# Designing a minibinder against a DNA alkylation repair enzyme

A phenylalanine closes the target chain, just beyond a helix rich in hydrophobic side chains. It marks one edge of a mostly helical site on a DNA alkylation repair enzyme from Lishizhenia, whose sequence here may represent a single domain.

Target sequence: MKSFRNKLIEILPQSSEEQRKAMAIEMMRSQCLPSQFKDLLLCEKTGRRFSWMISNLAQLNPEYLVRDLPTLWEIAEKVEGFDFKSSFTNYWRYCGVPSSQETIAINYLMEVLEKNKHTTTIQSRALRVMQKVILQHPDLSQELVAILIANYPLYERGMQQRVGKFLKHKKSELLQFALFIFLF

The starting minibinder had 91 residues and met the site with three helices.

Starting sequence: MKKRIEKAKKFLKEYLGENGDSKEYKEVLRFLELLQKSVNKRYFRAKEEARENGETNEKLREEIRRAERMLEILAPLQEFVQELIERAEKN

Here is the predicted structure of the unmutated complex.
């Protein structure tokens, strides 16, 4: 723990992708969770790169990270130096949404899609997570589609292409009607 | 605008069929209401921003116009679907 913490402090501020992957592996071997290093997430020098390392961890071993996501979200509520909450679109993409976070995640993801204040990358990840969420909560499907259609003209072209592909994949005749309205 | 609304009503009638039940019509109405809610949120956000930052922003003006056009289509479609529901429930 003490030796590993010192490595994080030294390496993270200017870390390469390879260095962050190595630190994620070492974190697992040390049996540490990212939330145990709350101070490094709150620190401007380390926080952003730490959030990227956590994405490496989510990809390498989603079952290891998923249990820490609720605590990490509580930390994200306090982070001010960068947009840590938006990283959860990637964490949830790999790990799934913990059952204790479903309401929080749905509200945040819908906000990402509705307010158009995030990059195409973040919006695309939010849509991908919501696609899985509506499989378990089909009652949300109409609301998701309505938000996407209502905001379609505001999205950048890359996001428009992803939304279009999602809507085309939906086989509901109601969605065909919605696309008709949208195209006017 | 009238031509677009008439095309949309025709499409909706073809989608729902001649003897659709009120459940299908209610699902369509709920979707139109959700869509209107989302367009309204977008519209009022844009109007508020225009009031605060000046009305000369062309991107913001286009956003407002697009929202107004969608709302103009949605209102008569909701009324049309409501009439279909009422007719179906009388039988």
């Amino acid at each position: 723990m003490k030796s590993f913490r010192n490595k994080l402090i030294e390496i993270l501020p200017q870390s390469s992708e390879e260095q962050r992957k190595a630190m994620a592996i070492e974190m697992m071997r040390s049996q540490c969770l990212p939330s145990q290093f709350k101070d490094l997430l709150l620190c401007e020098k380390t926080g952003r790169r730490f959030s990227w390392m956590i994405s490496n961890l989510a990809q390498l071993n989603p079952e290891y990270l998923v249990r820490d996501l609720p605590t990490l979200w509580e930390i994200a509520e306090k982070v001010e130096g960068f947009d840590f909450k938006s990283s959860f679109t990637n964490y949830w993409r790999y790990c799934g949404v913990p059952s204790s976070q479903e309401t929080i995640a749905i509200n945040y993801l819908m906000e990402v899609l509705e307010k158009n204040k995030h990059t195409t990358t973040i919006q695309s990840r939010a849509l991908r997570v919501m696609q899985k969420v509506i499989l378990q909560h089909p009652d949300l499907s109409q609301e998701l589609v309505a938000i996407l259609i209502a905001n379609y003209p505001l999205y950048e072209r890359g996001m428009q292409q992803r939304v279009g592909k999602f809507l085309k994949h939906k086989k509901s005749e109601l969605l065909q009607f919605a696309l008709f309205i949208f195209l006017f | 605008m009238k031509k677009r609304i008439e095309k949309a009503k025709k499409f909706l009638k073809e989608y729902l069929g001649e003897n659709g039940d009120s459940k299908e019509y209610k699902e369509v109405l709920r979707f139109l209401e959700l869509l209107q809610k989302s367009v309204n949120k977008r519209y009022f956000r844009a109007k508020e921003e225009a009031r605060e930052n000046g009305e000369t922003n062309e991107k913001l003006r286009e956003e407002i116009r697009r929202a107004e056009r969608m709302l103009e289509i949605l209102a008569p479609l909701q009324e049309f679907v409501q009439e279909l529901i009422e007719r179906a429930e009388k039988n």

All structures and binding changes were computed, not measured. Each round mutated the reference, meaning the best design so far. Residues belong to the binder unless identified as the target's.

## Round 1: V28T and R66K

Engineered into the starting design, V28T and R66K were predicted to tighten binding. In helix 2, V28 had packed against the target's L174, which the more polar threonine only grazed. In helix 3, lysine gave up R66's contact with the target's P153. Meanwhile, F11 gained packing on the target's L174 and F31 on its L175. The helices may have settled differently, but neither mutation could be credited alone. Both entered the reference.

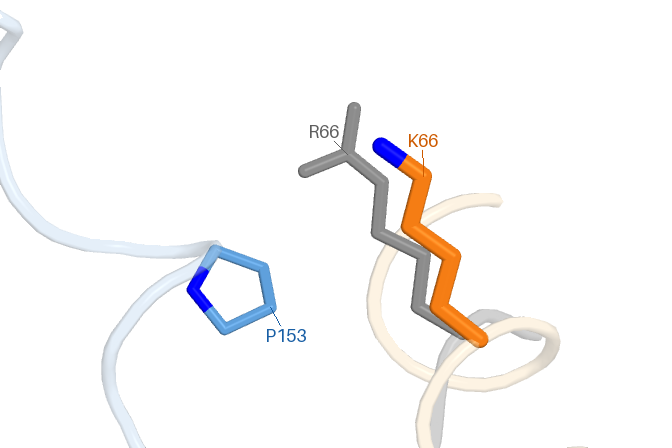
R66K beside the target's P153, with the old side chain gray, the new one orange and target residues blue. In every panel, a dashed line is a polar contact in that particular model; the text counts only contacts that most of the models share.

## Round 2: L34A and V39I

For L34A with V39I, both in helix 2, the prediction was much weaker binding. L34 had rested on the target's Q142, whereas alanine merely brushed its A146. I39 kept valine's contact with the target's A150. Lost packing at position 34 was a plausible cause, though the bulkier isoleucine could have contributed. Neither was kept.

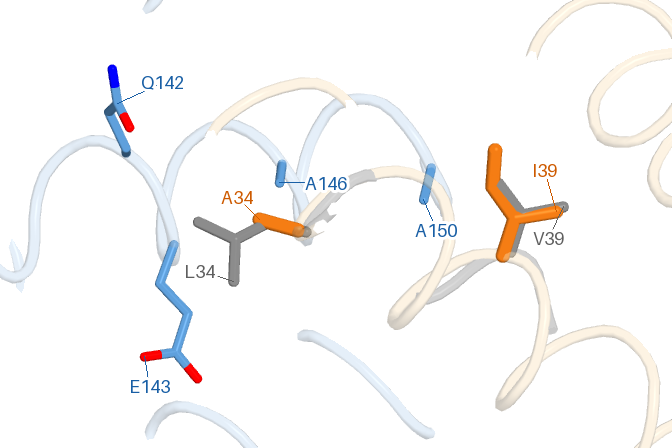
L34A and V39I with the target's Q142, E143, A146 and A150.

## Round 3: S38Y

Set against the reference, the S38Y variant was superior in predicted binding. The small serine in helix 2 had hardly reached the target. Tyrosine packed against the target's E114, E143 and I147 and hydrogen-bonded to E143. Its ring apparently filled unused space, while its hydroxyl suited the acidic surroundings. Y38 was carried forward.

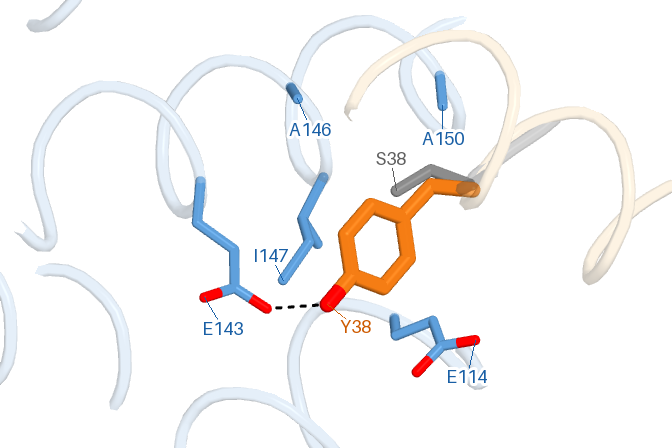
S38Y with the target's E114, E143, A146, I147 and A150.

## Round 4: E18R and K41R

With E18R and K41R made, recognition of the target was expected to improve. In helix 1, E18 had no stable partner, but arginine formed a salt bridge with the target's E173. In helix 2, R41 retained lysine's salt bridge to the target's E114, although it approached the like-charged K115. The new charge pair offered the simplest explanation, but was not tested alone. Both arginines joined the reference.

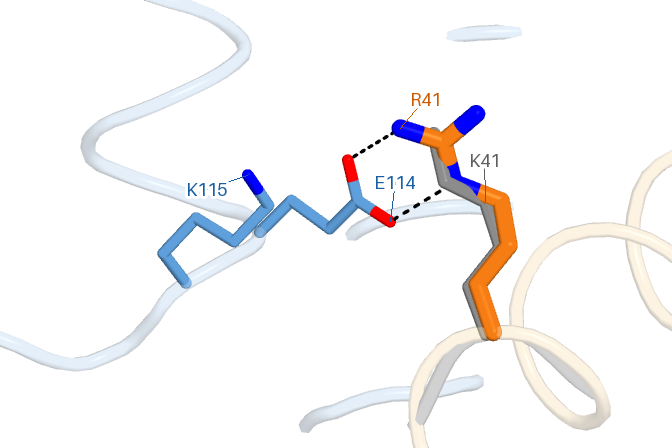
K41R with the target's E114 and K115.

## Round 5: R42F

R42F seemed to hurt binding in the model. From helix 2, R42 had hydrogen-bonded to the backbone of the target's A150 and packed on its L154. Phenylalanine preserved the packing but had no donor for the hydrogen bond, which probably explained the loss. The reference kept arginine.

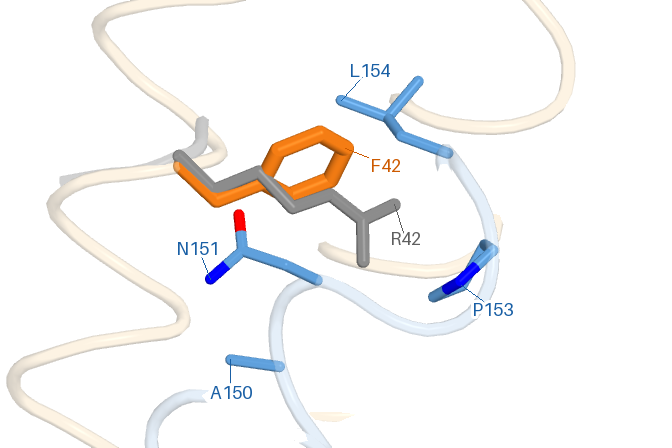
R42F with the target's A150, N151, P153 and L154.

## Round 6: L32F and L34F

Introduced together into helix 2, L32F and L34F loosened predicted binding sharply. L32 had packed against the target's F182; phenylalanine lost that contact and only skimmed its L174. F34 still lay against the target's Q142 and E143. The rings may have fitted poorly where leucines had sat, though their effects could not be separated. Both were dropped.

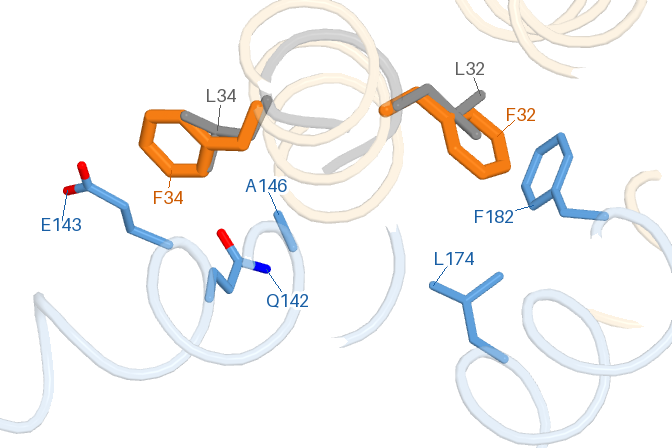
L32F and L34F with the target's Q142, E143, A146, L174 and F182.

## Round 7: R42F and Y43K

The prediction for R42F with Y43K was reduced binding. Neither tyrosine nor lysine at position 43, in helix 2, held a lasting target contact. F42 again lacked the bond to the target's A150 backbone, probably enough to account for the result. The reference stood.

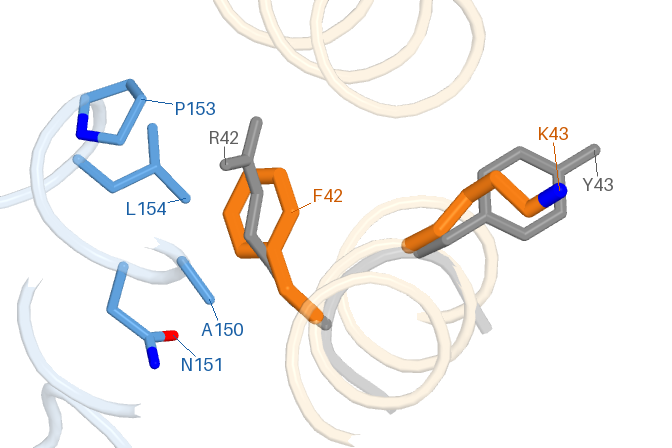
R42F and Y43K, with the target's A150, N151, P153 and L154.

## Round 8: E24A and R42F

Compared with the reference, the variant carrying E24A and R42F was inferior in modelled binding. Position 24, in helix 2, engaged the target with neither side chain, so removing its charge offered no evident compensation for R42's missing hydrogen bond. The pair was discarded.

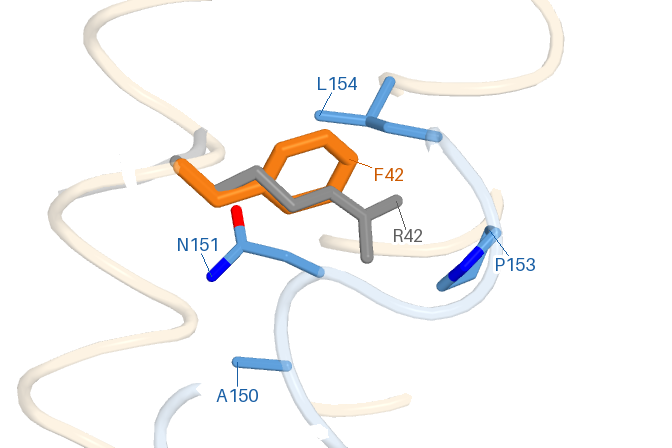
R42F near the target's A150, N151, P153 and L154.

## Round 9: R4V

With R4V made, recognition was predicted to continue essentially unaltered. In helix 1, R4 had hydrogen-bonded to the backbone of the target's F180, I181 and F184, and packed on I181. Valine did none of this. The contacts did not explain the tolerance, although exposed bonds at a flexible chain end may be worth little. R4 stayed.

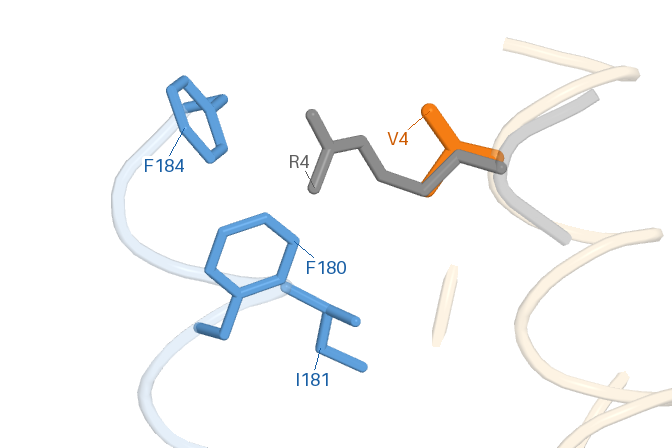
R4V with the target's F180, I181 and F184.

## Round 10: R4V and R42F

Combining R4V with R42F appeared to harm predicted binding. V4 lost the bonds to the target's chain end, and F42 the bond to its A150. Since R4V alone had been neutral, R42F was the likely cause: backbone hydrogen bonds need not be equally valuable. Neither mutation was retained.

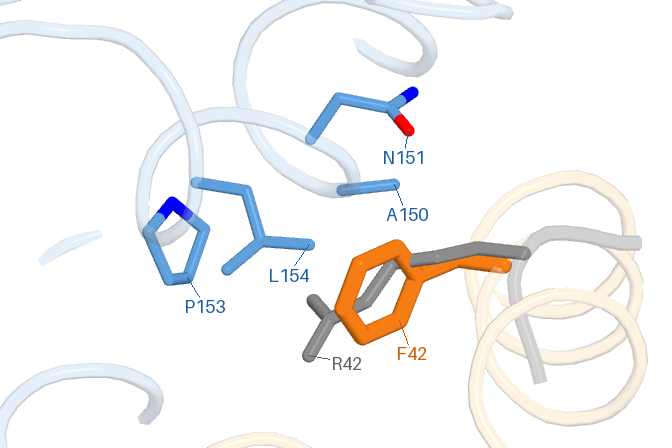
R42F alongside the target's A150, N151, P153 and L154.

## Round 11: R41E and L77Y

Built into the reference, R41E and L77Y were computed to loosen binding greatly. Glutamate replaced the salt bridge to the target's E114 with a like-charge encounter. In helix 3, L77 had scarcely met the target's F182, while tyrosine packed on its F177 and I181. Repulsion probably outweighed any benefit, although the tyrosine might itself have crowded the interface. Both were set aside.

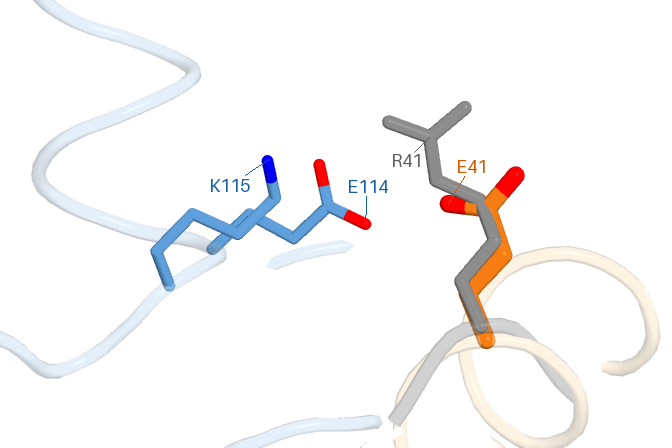
R41E with the target's E114 and K115.

## Round 12: R4P and L77H

For R4P with L77H, the model indicated reduced binding. Proline lost R4's target contacts, and histidine traded a glancing contact with the target's F182 for one with its F177. Valine had shed the same R4 contacts harmlessly, so suspicion fell on proline disturbing helix 1 or polar histidine facing a hydrophobic surface. The reference was unchanged.

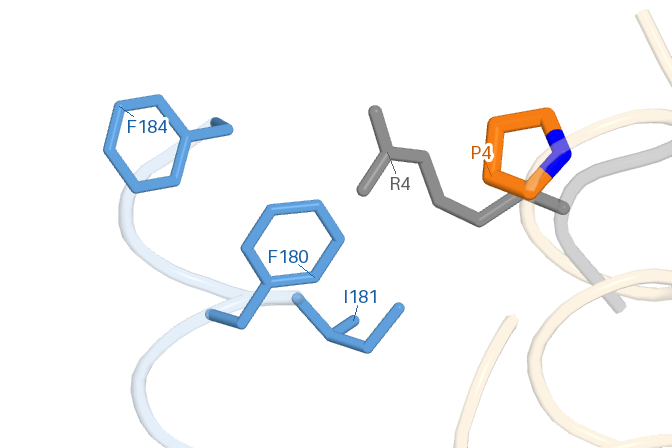
R4P with the target's F180, I181 and F184.

## Round 13: R18M and L34H

Against the reference, R18M with L34H was inferior in predicted binding. Uncharged methionine lost the salt bridge to the target's E173, while H34 kept leucine's contacts with its Q142 and E143. The result fitted a useful role for R18, but histidine could have shared the blame. Neither was adopted.

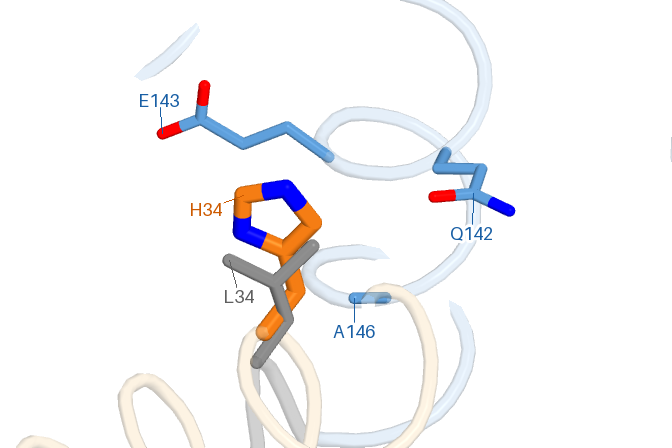
L34H with the target's Q142, E143 and A146.

## Round 14: F31N and L35F

With F31N and L35F made in helix 2, recognition was expected to deteriorate. F31 had nestled among the target's V145, I149, L175 and A178; asparagine instead hydrogen-bonded to its Q142. F35 kept most of leucine's packing, exchanging the target's A150 for A178. A polar bond was probably poor compensation for vacating a hydrophobic patch, though F31N was not isolated. Both were left behind.

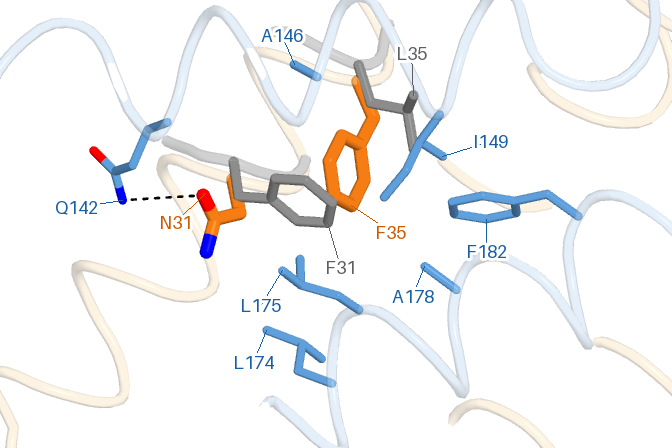
F31N and L35F with the target's Q142, A146, I149, L174, L175, A178 and F182.

## Round 15: E63H

E63H looked binding-neutral in the model. Glutamate and histidine both packed on the target's L154 from helix 3, suggesting that this contact did not need a negative charge. The reference kept E63.

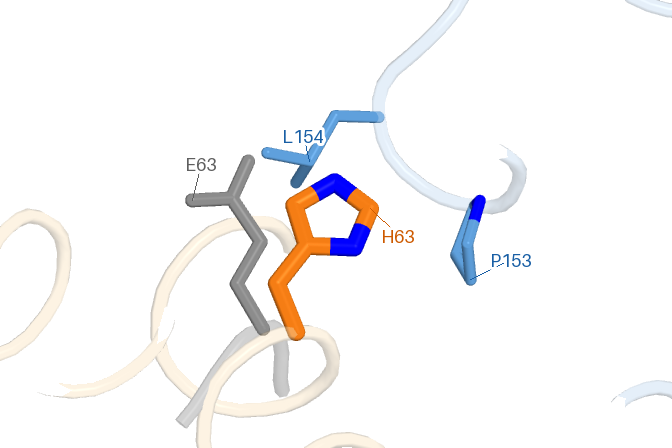
E63H with the target's P153 and L154.

## What the target wants from a binder

The best design emerged from round 4 and carried E18R, V28T, S38Y, K41R and R66K. Its predicted binding was far better than that of the starting design, and its interface was modelled with confidence.

Final sequence: MKKRIEKAKKFLKEYLGRNGDSKEYKETLRFLELLQKYVNRRYFRAKEEARENGETNEKLREEIRKAERMLEILAPLQEFVQELIERAEKN

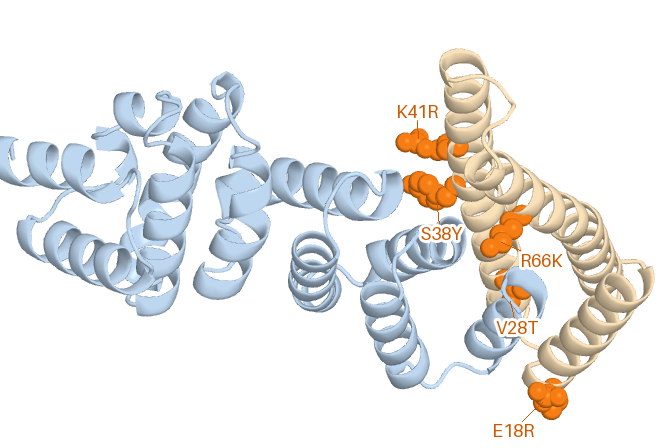
The final complex, with the target pale blue, the binder pale orange and side chains differing from the start as orange spheres.

The predictions favored a hydrophobic center on helix 2, with F31, L32 and L35 covering the target's V145, I149, A178 and F182. F11 and Y15 flanked it from helix 1, and M70, I73 and L74 from helix 3, although these were never varied.

Around that center, the clearest preferences were for tyrosine at position 38, reaching the target's E143 and I147, and arginine at 42, bonding to its A150 backbone. Evidence from paired mutations also favored leucine at 34 and positive side chains at 18 and 41, opposite the target's E173 and E114. Position 4 tolerated valine, and 63 histidine.

The predictions argued most directly against phenylalanine at 42. With less certainty about the individual culprit, they also disfavored an acid at 41, a small polar residue at 31, proline at 4, and rings in place of the leucines at 32, 34, 35 and 77.